# Reshaping a nanobody against a PTS EIIA type-4 domain

The starting design is a nanobody (VHH) that lays its three CDR loops across a largely helical face of a PTS EIIA type-4 domain-containing protein from Lactobacillales. Every structure here is computer-generated, and every effect on binding is predicted from those structures rather than measured.

Target sequence: MNKYLIATHGELAKGIKSTIELFAGQEQPISYISAYTDGTKDLDEELNGFFDGLNDEDSAVIFTDLYGGSVNQKVSVMAAGRKNIFIITGFNLPVILETVLGQAKITQDFIESVIKKGKDNLKQVQLQSDIDENEQDFFE

Starting nanobody: QVQLVESGGGLVQPRGSLRLSCAASGFSGFPISTSWYRQAPGKEREMVSTILRLLGSTNYSDSVKGRFTISRDNAKNTVYLHMNSLKPEDTAVYYCNAVVPGEFPWGQGTQVTVSS

Computed backbone of the complex, before any changes:
């Protein structure tokens, strides 16, 4: 079974929860941790709760906000040695949505693909009034 | 209310091909996700393929990978399932399902029958 964790410094995970529920409803297997807030008193306890809930047959994708930040470091230590746990850091919203809505088997190839597409989706929007002929396709 | 209308089902010989269509209406944008499911008599509904709008990802169940292709025509707000190399075990009612804000509409289904 696929399991998902979104763990961030501050309220970012809580905000992402609101967006995901708009698109996917409330019955997705997604856990949210907003570290260093009044609502999260012990990051280690919340992370242990997620990892203790994983069965050997589960696959998990864990999203962290900042590479090398304390949340990413703790998640990486706890995940070490587990074969079916994947960590994506520095995410954007399309990467999260496509991962949790895609219903794909979670494999190394899947993770590499969604990251590549997510990087390509981060782009500057060109405005109509400043567009030359080579950029008219923006409004397709 | 978002409406999904499937079409393109029918009777086909083994190794034949069909194209199913899922046309969406009643929504001023387009679905974030559109999926095909199928249900054979006496079996549970199973996922066949999914296409996502934001990054264009496509996913397939192992039973259809390499034989079926999902695609999208944004101008027609329509998602297609191109089914090739059909087998008798592909016989089922095929349903489309979409994810839009606040709704998860289903089509009524279209029958695909592959003669044995």
């Amino acid at each position: 079974m696929n399991k998902y964790l979104i763990a961030t410094h501050g309220e970012l995970a809580k905000g992402i929860k609101s967006t995901i529920e708009l698109f996917a409803g409330q019955e997705q297997p997604i856990s949210y941790i907003s570290a260093y807030t009044d609502g999260t008193k012990d990051l280690d306890e919340e992370l242990n709760g997620f990892f203790d809930g994983l069965n050997d047959e589960d696959s998990a994708v864990i999203f962290t906000d900042l590479y090398g930040g304390s949340v990413n470091q703790k998640v990486s230590v706890m995940a070490a040695g587990r074969k079916n746990i994947f960590i994506i850091t520095g995410f954007n919203l399309p990467v999260i949505l496509e991962t949790v809505l895609g219903q794909a088997k979670i494999t190394q190839d899947f993770i590499e693909s969604v990251i590549k597409k997510g990087k390509d989706n981060l782009k500057q929007v060109q405005l109509q009034s400043d567009i030359d002929e080579n950029e008219q396709d923006f409004f397709e | 209310q978002v409406q999904l209308v499937e079409s393109g089902g029918g009777l086909v010989q083994p190794r034949g091909s069909l194209r199913l269509s899922c046309a969406a209406s009643g929504f001023s944008g387009f679905p974030i996700s559109t999926s095909w499911y199928r249900q054979a008599p006496g079996k549970e509904r199973e996922m066949v393929s999914t296409i996502l709008r934001l990054l264009g990802s496509t996913n397939y169940s192992d039973s259809v990978k390499g034989r079926f292709t999902i695609s999208r025509d944004n101008a027609k707000n329509t998602v297609y399932l191109h089914m090739n190399s059909l087998k008798p075990e592909d016989t089922a009612v095929y349903y489309c399902n979409a994810v839009v804000p606040g709704e998860f509409p289903w089509g009524q289904g279209t029958q695909v029958t592959v003669s044995s």

Numbering runs sequentially along each chain, without an antibody scheme. The nanobody's CDR2 straddles the target's Glu98. Binder Leu52, Leu54 and Leu55 pack around it, Leu55 reaches across to target Lys117, Gly118 and Asn121, and binder Ser57 and the loop's backbone supply hydrogen bonds.

A second patch centres on target Phe23, covered by the binder's Ile32, Val99, Pro101 and Phe104. Binder Ser35, Tyr37, Met47 and Asn59 meet the target loop around Gln103.

Each design makes a pair of swaps in the incumbent, the best design so far. Swaps always refer to binder residues.

## Ser35Arg and Gly102Ile

By the model's reckoning, the Ser35Arg and Gly102Ile variant binds about as well as the starting design, which remains the incumbent. Ser35 hydrogen-bonds to target Gln103, whereas the much longer arginine only grazes Gln103 and Leu101. Binder Ile102 keeps the glycine's bond to target Leu22, since that bond joins the two backbones. Some packing by binder Met47 and Pro101 also goes, at little apparent cost.

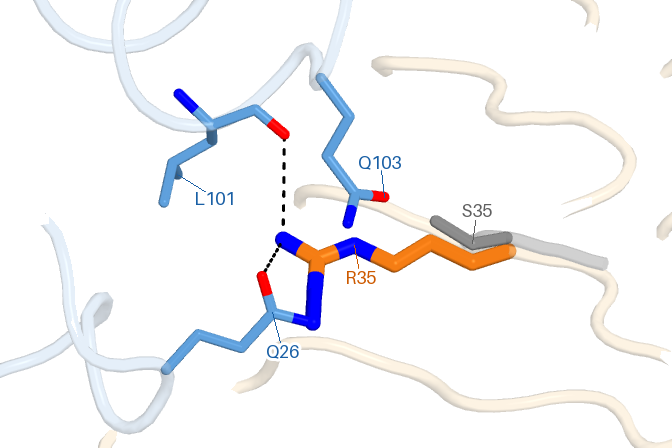
Ser35Arg beside target Gln26, Leu101 and Gln103, with the old side chain gray, the new one orange and target residues blue. Each close-up shows one of several predicted models, with close polar atoms joined by dashes; the text follows the consensus of the predictions, so the two can differ.

## Leu52Lys and Leu55Arg

The sequence containing Leu52Lys and Leu55Arg is predicted to bind more loosely and is set aside. Leu52 packs on target Glu98, Leu101 and Gly102, while Leu55 lies between target Pro94 and Asn121. The variant cannot be placed with confidence. Positive charges might seem a natural match for Glu98, but these sites probably value nonpolar packing more.

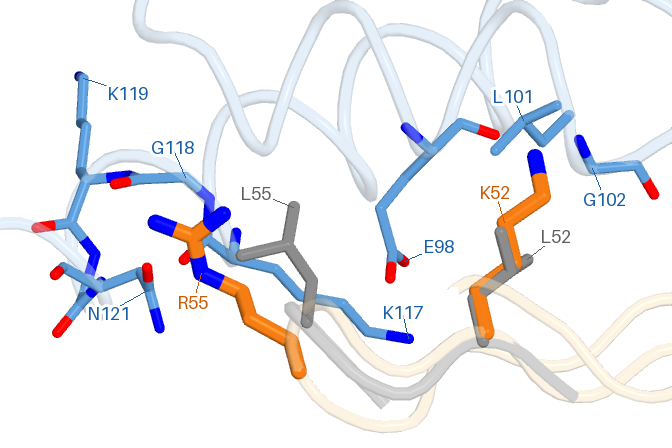
Leu52Lys and Leu55Arg laid onto the earlier design's pose, near target Glu98, Leu101, Lys117 and Asn121.

## Val99Ile and Gly102Arg

Incorporating Val99Ile and Gly102Arg is expected to boost affinity, and both go forward in a new incumbent. Binder Ile99 packs on target Phe23 as the valine did, with an extra carbon to offer the ring. Arg102 keeps the backbone bond to target Leu22 and now packs against it too, presumably through its aliphatic stem. Either swap could account for the gain.

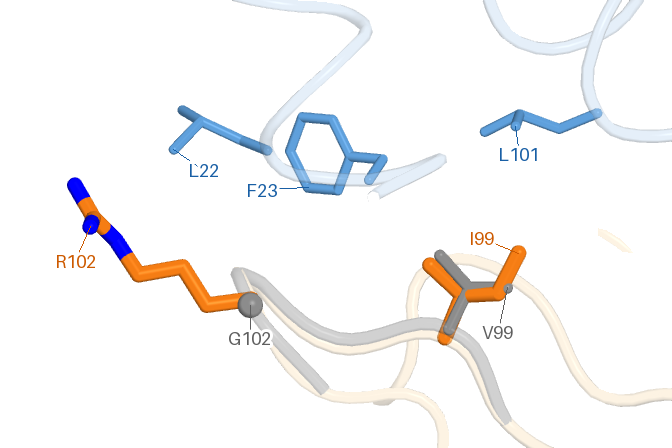
Val99Ile and Gly102Arg with target Leu22, Phe23 and Leu101.

## Leu52Ile and Arg53Ser

The model makes the Leu52Ile and Arg53Ser variant a weaker binder, so the incumbent stays. Arg53 has only a glancing contact with target Glu98, while Leu52 sits against that helix. No reliable pose emerges. Isoleucine branches closer to the backbone and may crowd the site, though removing a positive charge near the glutamate could also matter.

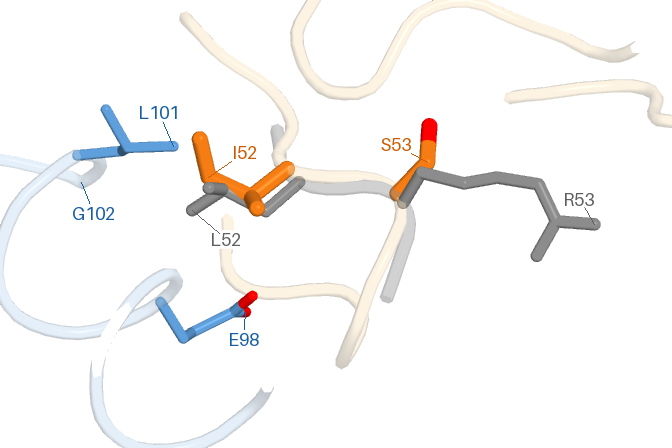
Leu52Ile and Arg53Ser near target Glu98, Leu101 and Gly102.

## Leu54Tyr and Gly56Lys

With Leu54Tyr and Gly56Lys, predicted binding is essentially unchanged, and neither swap is kept. Tyr54 gives up the leucine's packing on target Pro94, Leu97 and Glu98 and its backbone bonds to Glu98 and Asn121. Lys56, however, forms a salt bridge with target Asp137, which the glycine could not do, and binder Ser35 and Ser57 pick up hydrogen bonds. Gains and losses may simply cancel.

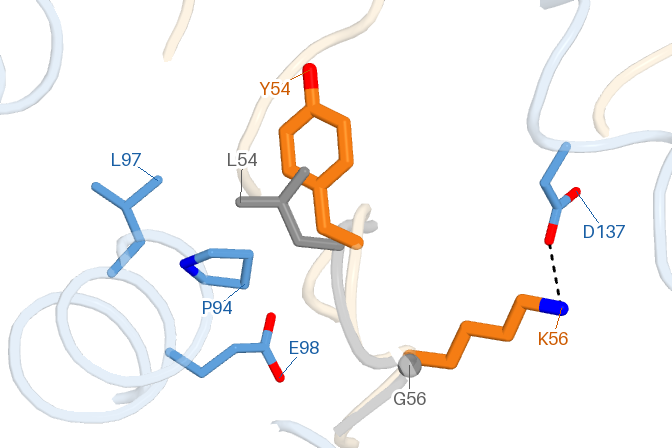
Leu54Tyr and Gly56Lys with target Pro94, Leu97, Glu98 and Asp137.

## Ser33Ile and Leu52Gly

Introducing Ser33Ile and Leu52Gly raises predicted affinity by a large margin, and this design becomes the incumbent. Ser33 has no steady contact, but Ile33 packs on target Glu98 and Leu101, surface that Leu52 used to cover. Gly52 hardly meets the target.

Meanwhile binder Thr50 gains a hydrogen bond to the backbone of target Gly102, and the backbones of binder Arg53 and Gly56 bond to target Glu98 and Lys117. Binder Leu54 and Phe104 give up a little packing. My reading is that the swaps cooperate: CDR1 takes over the packing, and the slimmer CDR2 settles closer. Neither is tested alone.

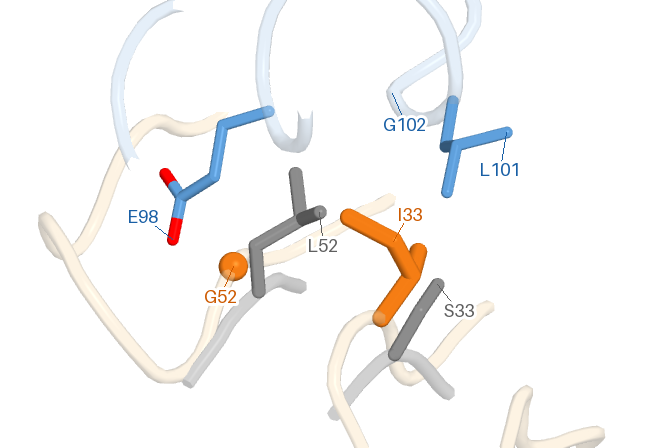
Ser33Ile and Leu52Gly beside target Glu98, Leu101 and Gly102.

## Phe30Trp and Pro101Gln

The Phe30Trp and Pro101Gln variant is computed to be a weaker binder and is dropped. Neither aromatic residue at binder position 30 makes steady contact. Pro101 packs on target Leu22 and Phe23, which the glutamine only brushes. Binder Ile99 slips from Phe23 to Ala24, and Arg102 trades its backbone bond with Leu22 for a bond to target Glu21. Losing the proline's rigid ring plausibly shifts CDR3.

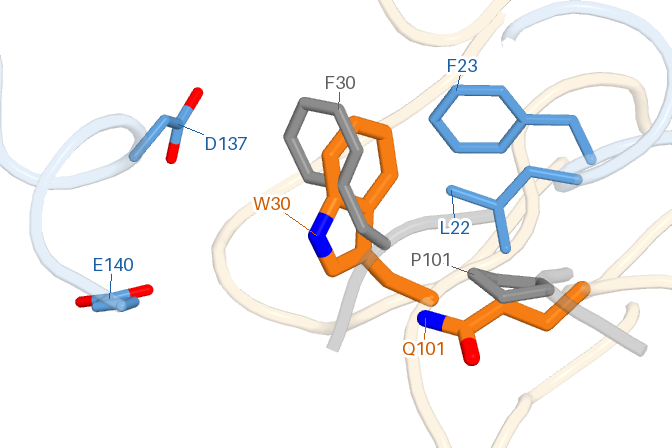
Phe30Trp and Pro101Gln with target Leu22, Phe23, Asp137 and Glu140.

## Phe30Ile and Ser57Thr

The sequence carrying Phe30Ile and Ser57Thr is modelled to bind about as tightly as the incumbent, which stands. Binder position 30 again stays clear of the target. Thr57 preserves the serine's backbone and side-chain bonds to target Glu98 and adds packing on Glu98 and Phe110, as its extra methyl group would allow. That brings no clear benefit in this pairing.

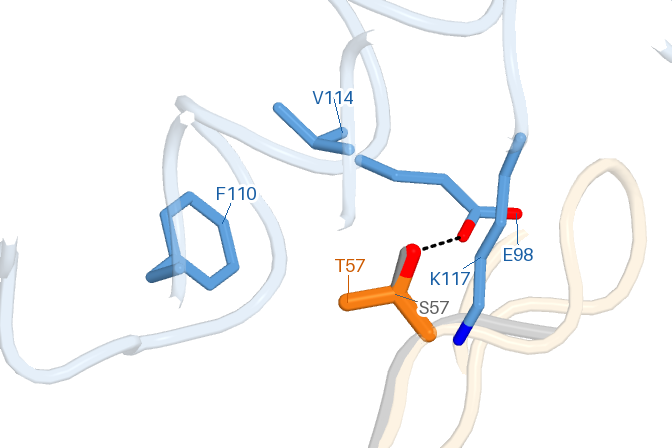
Ser57Thr near target Glu98, Phe110, Val114 and Lys117.

## Phe30Val and Asn59Arg

Incorporating Phe30Val and Asn59Arg is predicted to reduce affinity, so neither is adopted. Val30 makes no steady contact. Asn59 bonds to the backbone of target Gly102 and packs on Ala104; the arginine instead bonds to the backbones of target Glu98, Thr99 and Ala104 and reaches Phe110.

Although that looks richer, binder Tyr37, Thr50 and Leu54 lose their bonds to target Gln103, Gly102 and Asn121, respectively. The long side chain may win its contacts by displacing its neighbours.

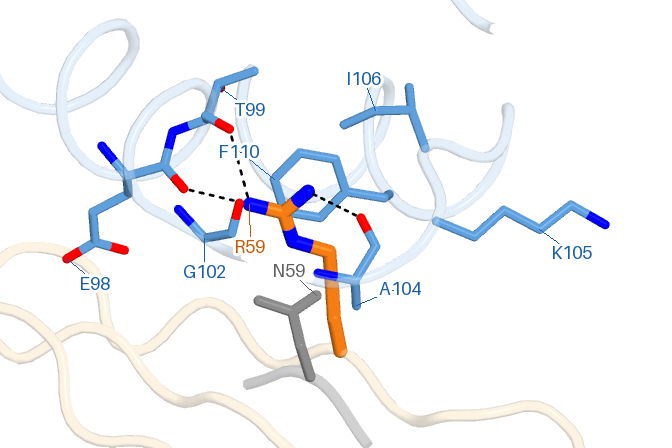
Asn59Arg among target Glu98, Thr99, Gly102, Ala104 and Phe110.

## Ile32Tyr and Leu55Ala

By the model's estimate, the Ile32Tyr and Leu55Ala variant is a far weaker binder, and it goes no further. Tyr32 leaves target Phe23, where the isoleucine packed, for Pro94, Leu97 and Glu98. Leu55 fills a groove lined by target Pro94, Val95, Glu98, Lys117, Gly118 and Asn121, but alanine only skims Lys117. The backbone bonds from binder positions 55 and 57 to Glu98 also disappear. The pair seems to loosen both main patches.

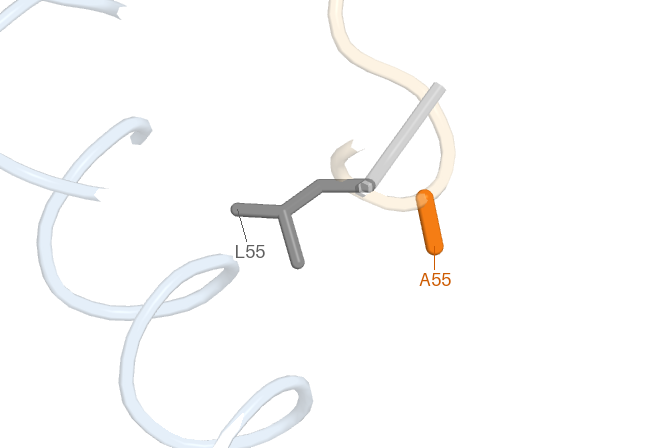
Leu55Ala with the old binder laid onto the new pose, where no target residue is close enough to be drawn.

## Ile33Phe and Leu55Phe

With Ile33Phe and Leu55Phe, the nanobody is expected to bind much more loosely, and the incumbent holds. Phe33 extends the isoleucine's contacts to target Leu97 and Gly102. Phe55 reaches target Val114 but loses Val95, Gly118 and its backbone bond to Glu98. Binder Thr50, Arg53 and Leu54 lose hydrogen bonds too. The rings probably prop CDR2 away from the helix, so touching more residues need not mean fitting better.

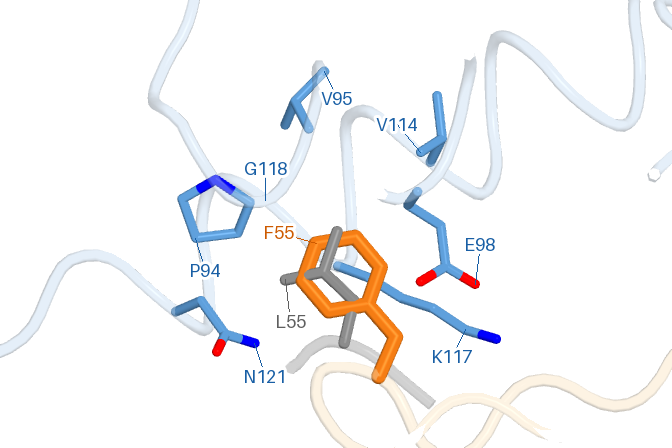
Leu55Phe with target Pro94, Val95, Glu98, Val114, Lys117, Gly118 and Asn121.

## Gly52Leu and Leu55Phe

Combining Gly52Leu with Leu55Phe sharply reduces predicted affinity, and both are discarded. The model finds no convincing placement. Leucine sat at binder position 52 originally, but Ile33 now covers much of the same target surface, so the two may compete for room. Phe55 again replaces the groove-filling leucine and could be responsible as well.

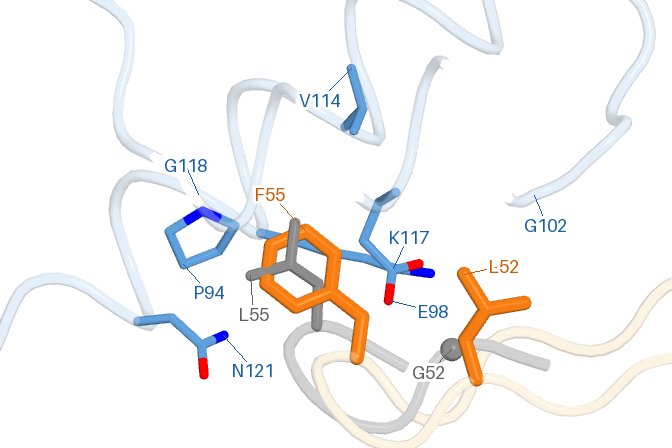
Gly52Leu and Leu55Phe near target Pro94, Glu98, Gly102, Lys117 and Asn121.

## Leu55Trp and Arg102Asn

The model rates the Leu55Trp and Arg102Asn variant far weaker than the incumbent, which is retained. Its pose is too uncertain to read contacts from. Tryptophan is probably too bulky for the groove that Leu55 occupies, and asparagine has less nonpolar surface than Arg102 to lay against target Leu22.

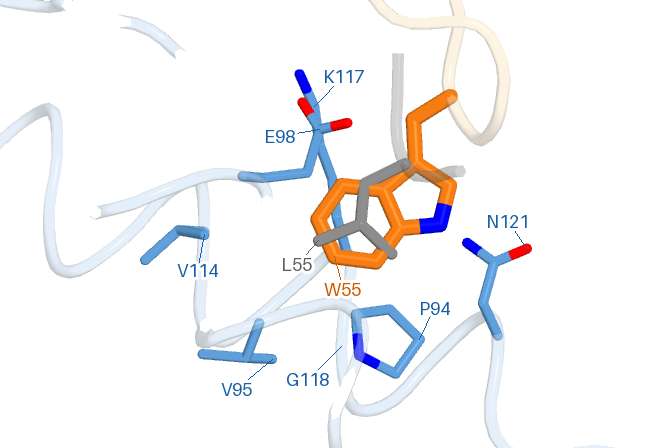
Leu55Trp beside target Pro94, Val95, Glu98, Lys117 and Asn121.

## Thr50Glu and Gly52Asp

The sequence containing Thr50Glu and Gly52Asp is predicted to bind far more loosely and is not kept. Thr50 packs on target Gly102 and bonds to its backbone, while Gly52 lies near target Glu98. No dependable pose results, but the chemistry suggests a reason: the new carboxylates would face a glutamate and a backbone carbonyl, with little to offset their charge.

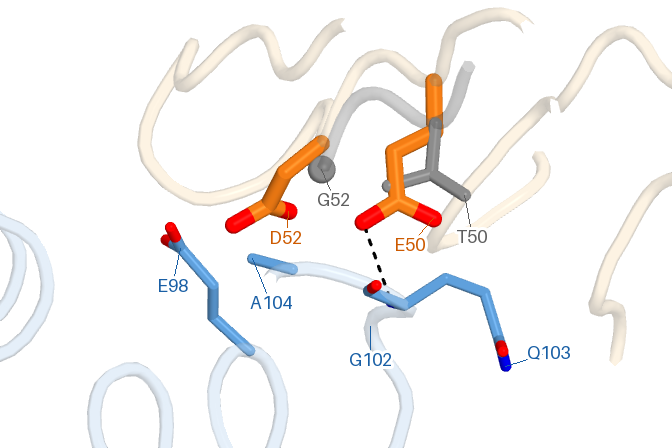
Thr50Glu and Gly52Asp near target Glu98, Gly102, Gln103 and Ala104.

## Ser57Thr and Phe104Asn

Incorporating Ser57Thr and Phe104Asn should boost affinity, according to the model, and both enter the new incumbent. Thr57 again keeps the bonds to target Glu98 and packs on Glu98 and Phe110. Binder Asn104 exchanges the phenylalanine's packing on target Phe23 and Ala24 for a hydrogen bond to the Phe23 backbone. Since Ser57Thr made little difference alongside Phe30Ile, it is tempting to credit the asparagine, but it is never tested without the threonine.

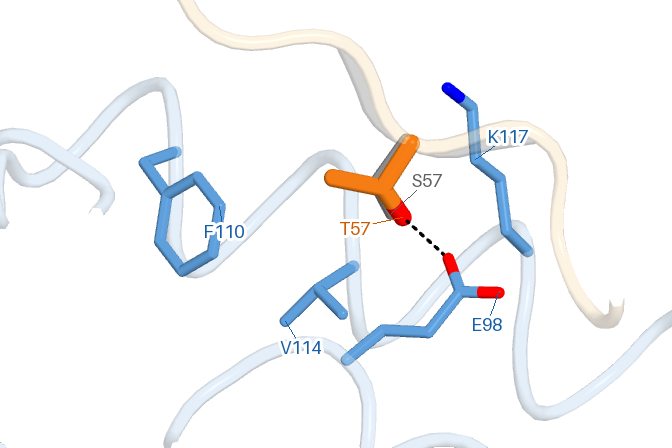
Ser57Thr with target Glu98, Phe110, Val114 and Lys117.

## Gly52Arg and Pro101Glu

The Gly52Arg and Pro101Glu variant comes out as a much weaker binder in the calculation, leaving the incumbent in place. How it would sit is unresolved. Arginine puts a long side chain where glycine probably allows a close approach to target Glu98, and glutamate puts a charge where proline covers the nonpolar target residues Leu22 and Phe23.

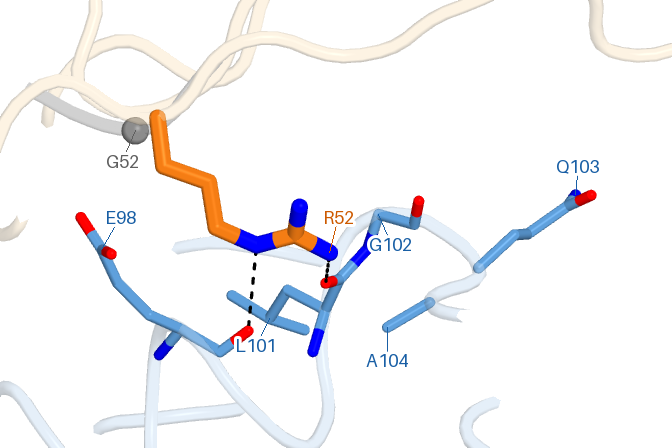
Gly52Arg near target Glu98, Leu101, Gly102, Gln103 and Ala104.

## Ile32His and Pro101Ile

With Ile32His and Pro101Ile, modelled binding is much looser, and neither swap survives. His32 keeps target Phe23 but loses the isoleucine's contact with Leu97. Ile101 packs on target Leu22 and Phe23 just as the proline does. Binder Asn104 loses its bond to Phe23, and Met47 its packing on target Gln103. These modest changes do not fully explain so large a drop; the proline may matter for loop shape.

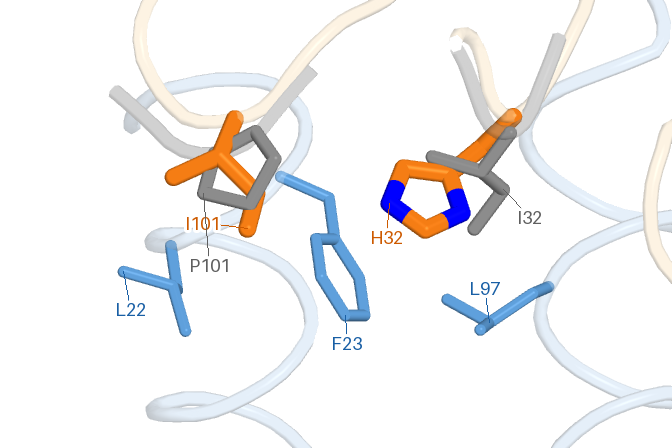
Ile32His and Pro101Ile with target Leu22, Phe23 and Leu97.

## Ile32Met and Gly52Arg

Introducing Ile32Met and Gly52Arg is expected to reduce affinity greatly, so the incumbent is unchanged. The model cannot settle on a pose. Methionine is nonpolar but more flexible than Ile32, which bridges target Phe23 and Leu97. Arg52 again adds bulk beside target Glu98 and is a likely culprit, though the two effects cannot be separated.

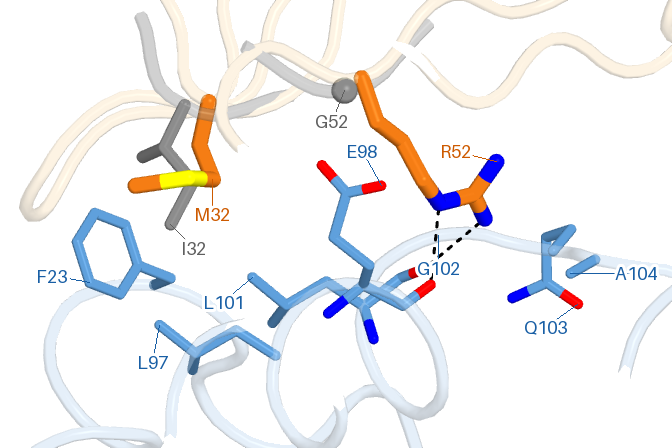
Ile32Met and Gly52Arg near target Phe23, Leu97, Glu98, Leu101 and Gly102.

## The resulting design and what the target favors

The best design carries Ser33Ile, Leu52Gly, Ser57Thr, Val99Ile, Gly102Arg and Phe104Asn. It is predicted to bind far better than the start, with a confidently modelled interface.

Final nanobody: QVQLVESGGGLVQPRGSLRLSCAASGFSGFPIITSWYRQAPGKEREMVSTIGRLLGTTNYSDSVKGRFTISRDNAKNTVYLHMNSLKPEDTAVYYCNAIVPRENPWGQGTQVTVSS

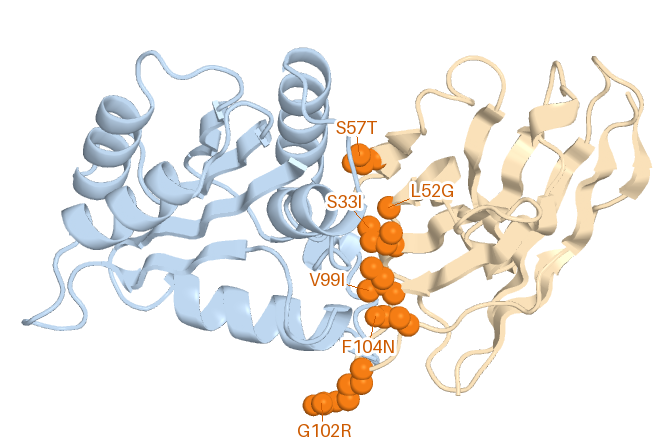
The whole final complex, with the target pale blue, the binder pale orange and side chains that differ from the start as orange spheres.

The predictions favor a CDR2 that lies close around target Glu98 and bonds to it through the backbone of binder positions 53 to 55 and 57, plus a small hydroxyl side chain at 57. Glycine at binder position 52, paired with isoleucine at 33, appears to permit this. Binder position 55 favors leucine: every design with a smaller, aromatic or charged residue there fares worse, though always alongside another swap.

At target Leu22 and Phe23, the predictions favor compact nonpolar residues in the binder's Ile32, Ile99 and Pro101, flanked by Arg102 and Asn104 bonding to the target's backbone. At target Gly102 and Gln103, they favor the hydrogen bonds of binder Thr50, Asn59 and Tyr37. Binder position 30 offers no steady contact.

The changes to avoid, on these predictions, are bulk or charge at binder positions 50 and 52, large rings at 33 and 55, replacement of Ile32 or Pro101, and long side chains that gain contacts at the expense of their neighbours' hydrogen bonds.